Engineer: The target is the ribosomal protein S18 acetylase RimI from Eubacteriales: MDFQVIRATREFAFDMGYVHSCSWQEAYTGIIPDEIIKTFTPENRAKIFLDVLENPLEEYYLFKVDDRPAGIASLAKSHEKNMPNYIGEIYSIYFHPDFWGTEVTQKGFQFCINRLKDLGFSEITIWVLNDNLRAKRFYERNGFKLDGNSKEIEIGVKLLEVRYSKRIL

The starting minibinder has 74 residues: MDEVYELLLKAGAVSDEVKEAIEELMEEKKPGKYRIYYGNNMYLLTLDEDGEIESFHYDPERYDKEEVEVEKVA

Modelled complex:
């Protein structure tokens, strides 16, 4: 199995949209209304990636396995107001459902942690929907812990996001 | 039938603030590509020369804006 990490550019927008769409469909059925999930087609997501990758403020990555799009991630310093500069964030991390429960998810996640460490951050945060139990268990197995921060968002319905954090130095 | 309302409903978040911002751009016939931010959302809106919606896309992740912000991109 050949695992590749690609620093994403607009050239990869469709591959990123494809992974995002597939992951969202599987992860959020039963949490986000179906009629909303249906609008997150690969094409619609690719148009968002074409926009954000034109002049990205964050680092975007595409993970490939044997030339298949397998995962995507974005990372930078924390997006939150008044956060110390030593805190980094994994803004998004998604894997194609075919790779869930495989070493691919661990390789991609470990890359993000290592990259944020290399960028000089000493702590990492991740926001996750409280109802996304698979993701929460995955972060916990990797040493992340709930840090007591939460916020309400709306995607068709009101949803709770919770923040995980981990010290990496 | 309110075109802007229906688009926002399909995007999963209806706010009077975003609706008013879009309608103001349409009414003033300001063509271009816009990013509109509010709450957890960013909307990509393209208006043609007649102020009509040419395309509309939306990203609900990782934004955190307390007030509507409009950015003309092109």
């Amino acid at each position: 199995m050949d695992f590749q990490v690609i620093r994403a550019t607009r050239e990869f927008a469709f591959d990123m949209g494809y992974v995002h769409s597939c992951s969202w469909q599987e992860a959020y059925t039963g949490i986000i209304p179906d009629e909303i999930i249906k609008t997150f087609t690969p094409e619609n997501r690719a148009k968002i990636f074409l926009d954000v990758l034109e002049n990205p403020l964050e680092e975007y990555y595409l993970f490939k396995v044997d030339d298949r799009p397998a995962g995507i991630a974005s990372l930078a310093k924390s997006h939150e107001k008044n956060m110390p500069n030593y805190i980094g964030e994994i803004y998004s991390i998604y894997f194609h459902p075919d790779f869930w429960g495989t070493e691919v998810t661990q390789k991609g996640f470990q890359f993000c942690i290592n990259r944020l460490k290399d960028l000089g951050f000493s702590e990492i945060t991740i926001w996750v929907l409280n109802d996304n139990l698979r993701a929460k268990r995955f972060y916990e197995r990797n040493g992340f812990k709930l840090d007591g921060n939460s916020k309400e968002i709306e995607i068709g319905v009101k949803l709770l996001e919770v923040r995980y954090s981990k010290r990496i130095l | 039938m309110d075109e802007v309302y229906e688009l926002l409903l399909k995007a999963g978040a209806v706010s009077d603030e975003v609706k008013e911002a879009i309608e103001e751009l349409m009414e003033e016939k300001k063509p271009g590509k816009y990013r509109i931010y509010y709450g957890n959302n960013m909307y990509l809106l393209t208006l043609d020369e007649d102020g009509e919606i040419e395309s509309f896309h939306y990203d609900p992740e990782r934004y955190d804006k307390e007030e509507v912000e409009v950015e003309k991109v092109a």

Where does it sit?

Analyst: Its strands and loops meet a site combining the target's hydrophobic Trp24, Phe40, Ile48, Ile153 and Ile155 with charged Arg45 and Asp51. All structures and binding effects here are computed predictions, not measurements.

Engineer: Each variant is compared with the best design so far, the parent sequence. What does p.Lys10Arg do in the binder's first helix?

Analyst: Predicted affinity is about the same, so the parent stays. Either cationic side chain only grazes target Ile36 and Thr39.

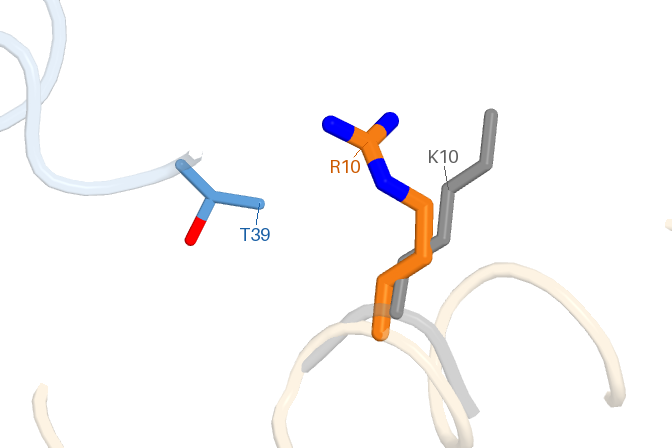
Binder change p.Lys10Arg near target Thr39, with the old side chain gray, the new orange and target residues blue. These views use one predicted model apiece and draw its polar contacts as dashes; the text goes by what most predictions agree on, which may be fewer bonds.

Engineer: What about p.Lys30Ala + p.Pro60Gly + p.Arg62Gln?

Analyst: The modelled interface improves, and this becomes the parent. Binder position 30 has no stable contact either way. Gly60 gives up proline's packing against target Trp24, Phe40 and Ile155, while loop residue Gln62 hydrogen-bonds to the backbone of target Tyr91, where arginine packed. The binder's first helix also gains contact with target Ile36 and Thr39. No single change can take the credit.

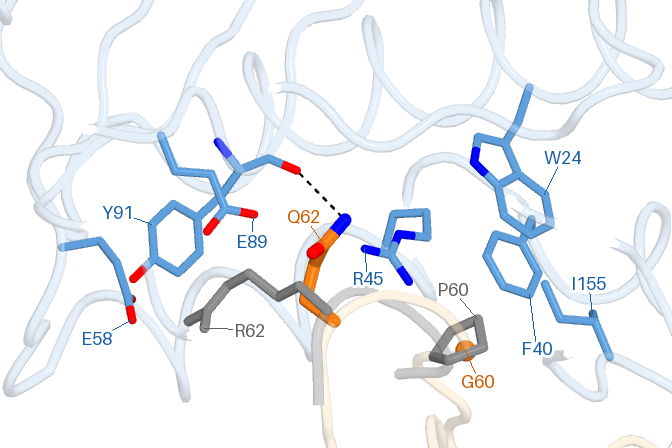
Changes p.Arg62Gln and p.Pro60Gly with target Trp24, Phe40, Tyr91 and Ile155.

Engineer: And p.Glu61Leu, in that loop?

Analyst: A large predicted loss. Leucine still packs against target Trp24 and reaches Ile153, but cannot make glutamate's hydrogen bond to Tyr94. The binder's new helix contacts disappear too.

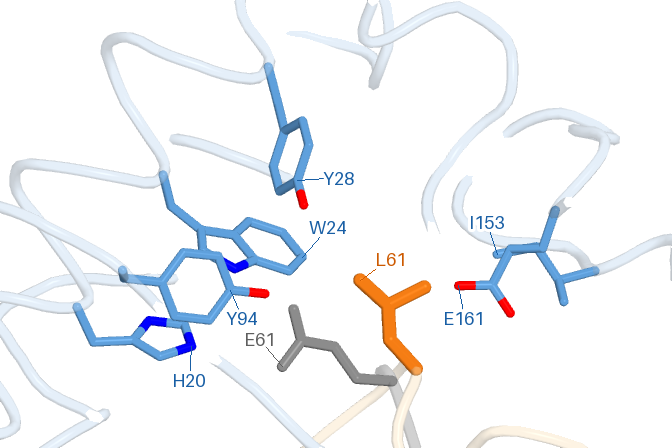
Change p.Glu61Leu with target Trp24, Tyr94 and Ile153.

Engineer: How does p.Asn40Glu fare, in another loop?

Analyst: The modelled interface deteriorates sharply. Contact with target Ile153 survives, but the hydrogen bond to Glu154's backbone goes. Asparagine's amide may supply a donor that glutamate lacks.

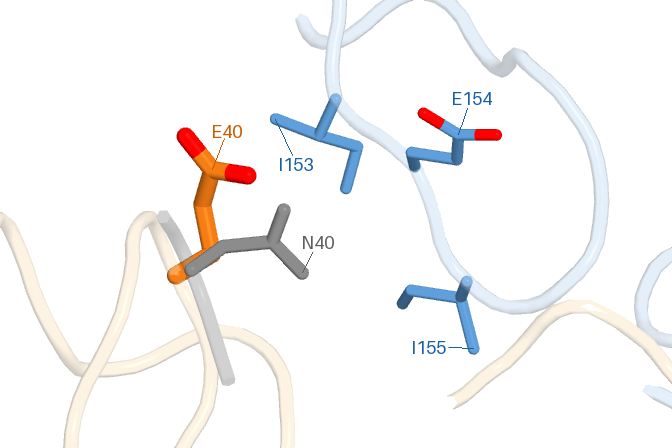
Change p.Asn40Glu with target Ile153, Glu154 and Ile155.

Engineer: What happens with p.Arg35Lys + p.Asn40Phe + p.Glu61His?

Analyst: This is expected to reduce affinity greatly. The original residues provide, respectively, a salt bridge to target Asp51 and hydrogen bonds to Glu154 and Tyr94. The variant cannot be placed reliably, so its contacts are unknown.

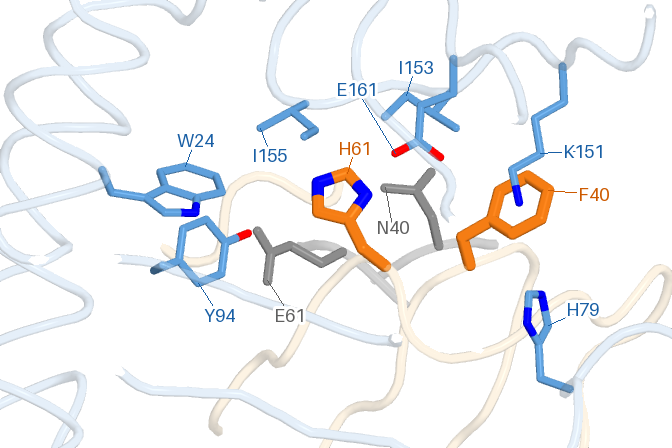
Changes p.Glu61His and p.Asn40Phe with target Trp24, Tyr94 and Ile153.

Engineer: And p.His57Tyr, on the third strand?

Analyst: A predicted gain, carried forward. Tyrosine lies against target Asn44, Lys47 and Ile48 as histidine does, without histidine's hydrogen bond to Asn44. Its larger ring may cover that patch better, though the contacts alone do not explain the gain.

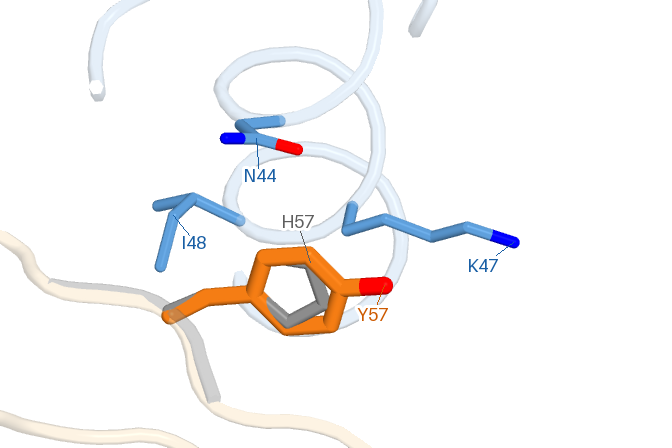
Change p.His57Tyr with target Asn44, Lys47 and Ile48.

Engineer: What does p.Arg35Tyr do on the first strand?

Analyst: Predicted affinity falls steeply. Tyrosine lacks the charge for arginine's salt bridge with target Asp51, a plausible cause, although the variant's position is uncertain.

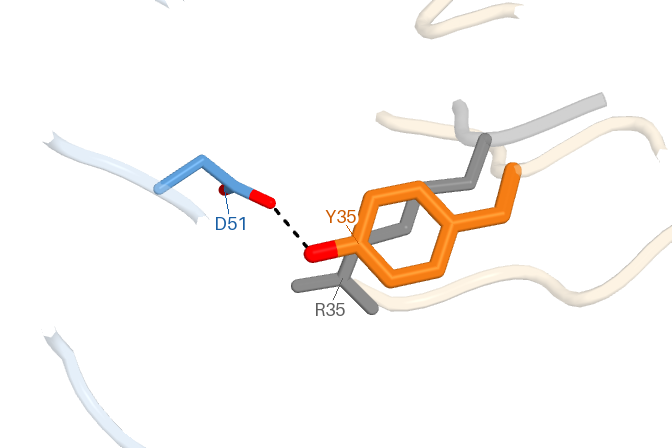
Change p.Arg35Tyr with target Asp51.

Engineer: How about the loop changes p.Ala13Leu + p.Glu61Asn + p.Tyr63Phe?

Analyst: They bring a large predicted loss, with no dependable placement. In the parent, Ala13 meets target Ile36, Glu61 hydrogen-bonds to target His20, Trp24 and Tyr94, and Tyr63 skims target Val52. Disturbing those bonds could matter, but the changes cannot be separated.

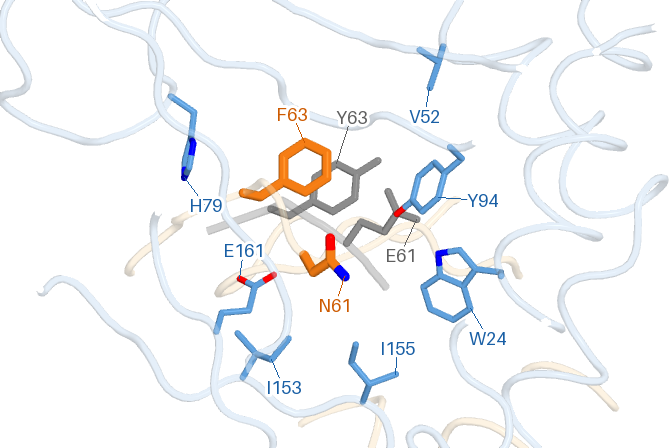
Changes p.Glu61Asn and p.Tyr63Phe with target Trp24, Val52 and Tyr94.

Engineer: And p.Asp2Asn, in the first helix?

Analyst: The modelled interface is essentially unchanged, and the parent stays. Neither residue keeps in contact with the target, so this charge seems unimportant there.

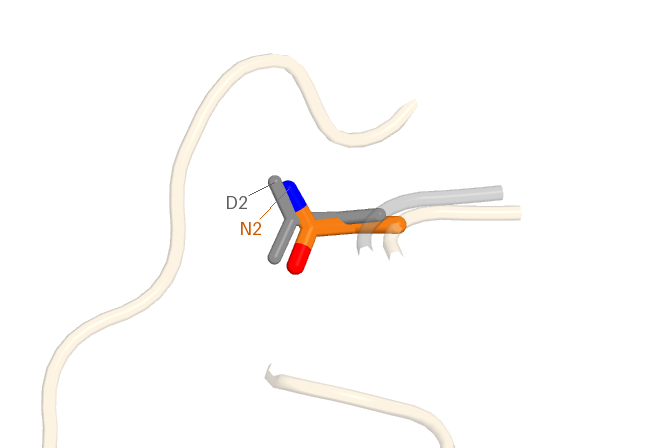
Change p.Asp2Asn, with no target residue close enough to draw.

Engineer: What comes of p.Arg35Lys + p.Asp59Val?

Analyst: The modelled interface deteriorates greatly. The shorter lysine hardly reaches target Asp51, despite keeping the charge. On the binder's third strand, Val59 retains packing against target Ile48, but a backbone hydrogen bond to target Arg45 replaces the salt bridge. Either lost ion pair could be responsible.

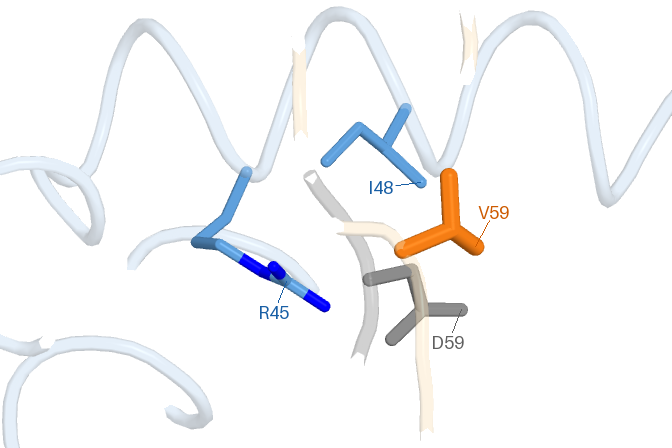
Change p.Asp59Val with target Arg45 and Ile48.

Engineer: And p.Asp59Trp + p.Glu61Thr?

Analyst: Affinity is expected to drop sharply. Tryptophan spreads over target Arg45, Ile48, Phe49 and Val52 but forfeits the salt bridge, while threonine loses glutamate's hydrogen bonds. Added hydrophobic contact apparently fails to compensate.

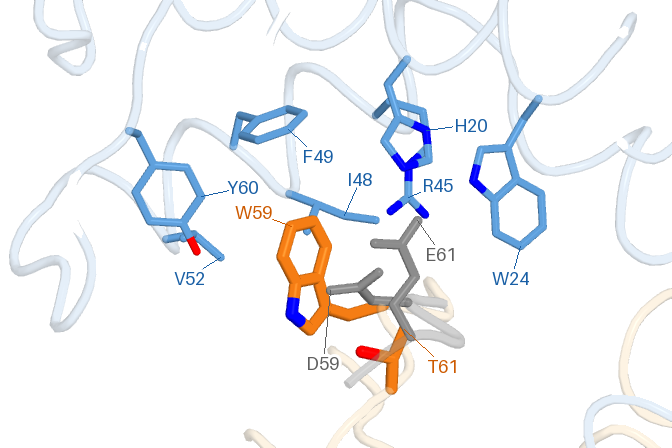
Changes p.Asp59Trp and p.Glu61Thr with target His20, Trp24, Arg45 and Ile48.

Engineer: What about p.Gly12Tyr + p.Gln62Phe, both in loops?

Analyst: The predicted loss is large. In the parent, Gly12 brushes target Gly156 and Gln62 hydrogen-bonds to target Tyr91's backbone. A phenyl ring cannot make that bond, and tyrosine may crowd its loop, but the complex is too uncertain to tell.

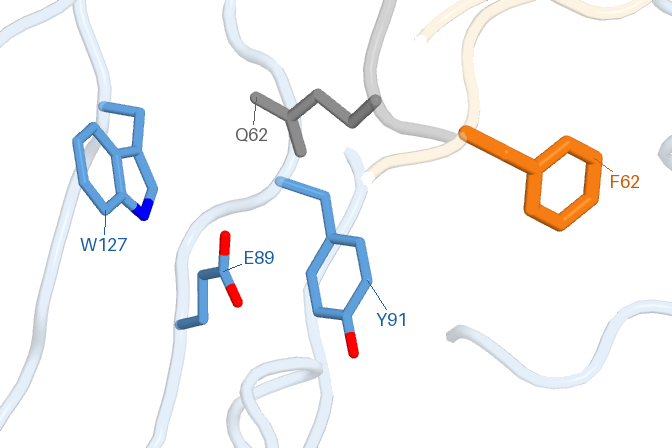
Change p.Gln62Phe laid onto the parent's pose, with target Glu89, Tyr91 and Trp127.

Engineer: How does p.Asn40His compare?

Analyst: It is expected to reduce affinity. Histidine keeps contact with target Ile153 and adds Lys151, yet loses the bond to Glu154's backbone, as glutamate does. Since histidine can donate hydrogen bonds, asparagine's geometry probably matters too.

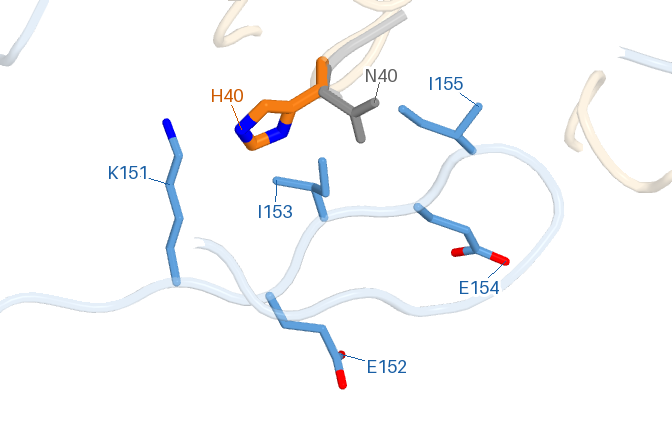
Change p.Asn40His with target Lys151, Ile153 and Glu154.

Engineer: And p.Leu8Ile + p.Ala11Arg + p.Asn41Ile?

Analyst: A large predicted loss, leaving the binding arrangement unresolved. The parent's helix residues Leu8 and Ala11 rest against target Ile36, and its second-strand Asn41 hydrogen-bonds to target Glu154's backbone. Arginine may be too bulky, or losing the amide may be costly.

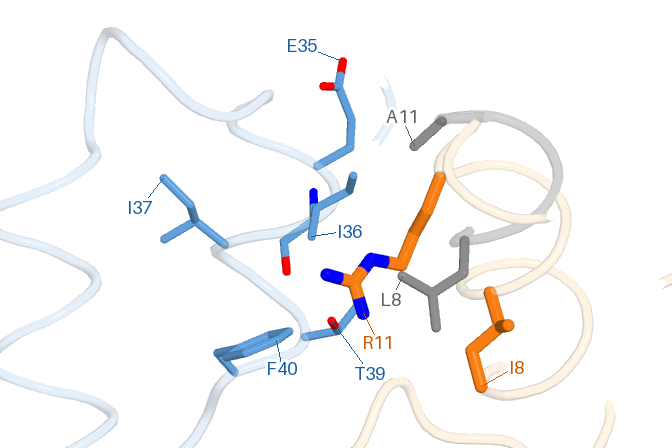
Changes p.Ala11Arg and p.Leu8Ile laid onto the parent's pose, with target Ile36 and Thr39.

Engineer: What does p.Lys33Leu + p.Gly60Pro do?

Analyst: It is expected to enhance affinity and becomes the parent. On the binder's first strand, neither Lys33 nor Leu33 has a lasting target contact at this stage. Restored Pro60 packs against target Trp24, Phe40 and Ile155, where glycine offers little. Binder Gln62 gains hydrogen bonds to target Lys151 and Glu161, while binder Glu61 loses its bond to target Tyr94. Proline's packing and rigidity may help, but its effect is not isolated, and the earlier variant removing it also improved.

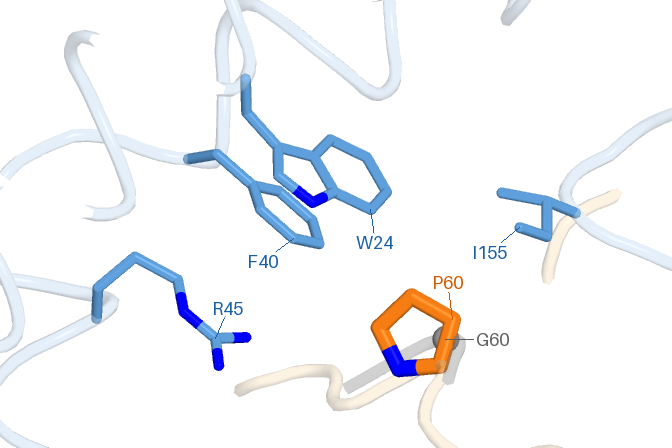
Change p.Gly60Pro with target Trp24, Phe40 and Ile155.

Engineer: And p.Leu7Met + p.Arg35Glu + p.Glu61Trp?

Analyst: The modelled interface deteriorates severely, with no trustworthy placement. The parent's Leu7 meets target Thr39, and its Glu61 now makes only glancing contacts. Replacing binder Arg35 with an acid could repel target Asp51, though the other changes may contribute.

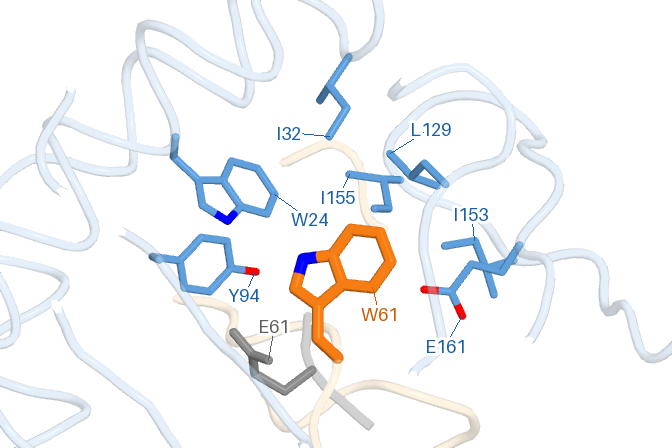
Change p.Glu61Trp with target Trp24, Tyr94 and Ile153.

Engineer: What about p.Leu44Phe, on the second strand?

Analyst: Predicted affinity drops greatly. Both side chains contact target Ile48 and Asp51, but binder Val4, Leu7 and Leu8 lose their packing on the target's Ile36 and Thr39 patch. The bulkier ring may shift how the binder sits.

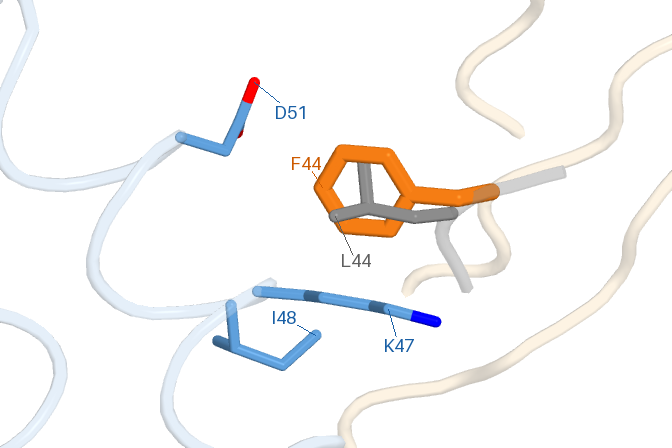
Change p.Leu44Phe with target Lys47, Ile48 and Asp51.

Engineer: And p.Leu7Phe + p.Tyr58Trp?

Analyst: The pair gives a large predicted loss. Phenylalanine keeps contact with target Thr39 and adds Glu35. On the third strand, tryptophan preserves tyrosine's contacts with target Ile36, Phe40, Arg45 and Ile155. However, binder Val4 leaves target Thr39, and binder Leu8 and Ala11 leave target Ile36, suggesting that extra bulk displaces the helix.

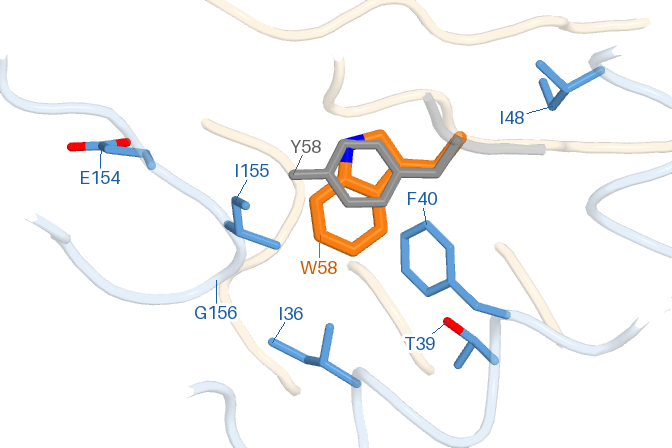
Change p.Tyr58Trp with target Ile36, Phe40 and Ile155.

Engineer: Which design is best overall?

Analyst: The one carrying p.Lys30Ala + p.Lys33Leu + p.His57Tyr + p.Arg62Gln, a large predicted gain over the start with a confidently modelled interface: MDEVYELLLKAGAVSDEVKEAIEELMEEKAPGLYRIYYGNNMYLLTLDEDGEIESFYYDPEQYDKEEVEVEKVA

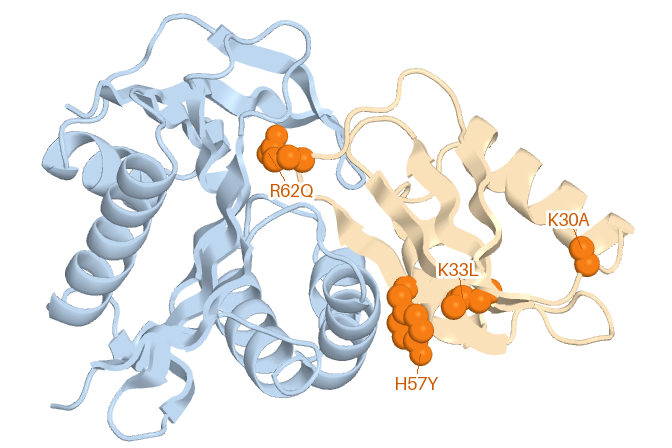
The final complex, with the target pale blue, the binder pale orange and side chains differing from the start as orange spheres.

Engineer: What does this target want from a binder?

Analyst: The predictions favor arginine at binder position 35 and aspartate at 59, pairing with target Asp51 and Arg45. They favor amides too: Asn40 and Asn41 against target Glu154's backbone, and Gln62 toward target Lys151 and Glu161.

For packing, they favor binder Leu44 and Tyr57 around target Ile48, binder Tyr58 and Pro60 around target Phe40 and Ile155, and an aliphatic helix face against target Ile36 and Thr39. Single changes support the choices at 35, 40, 44 and 57; the others rest on contacts and combined changes.

They disfavor replacing binder Glu61, although its final contacts are faint, and enlarging position 44, or 7 and 58 together. They also weigh against trading the salt bridges or Asn40's hydrogen bond for extra packing.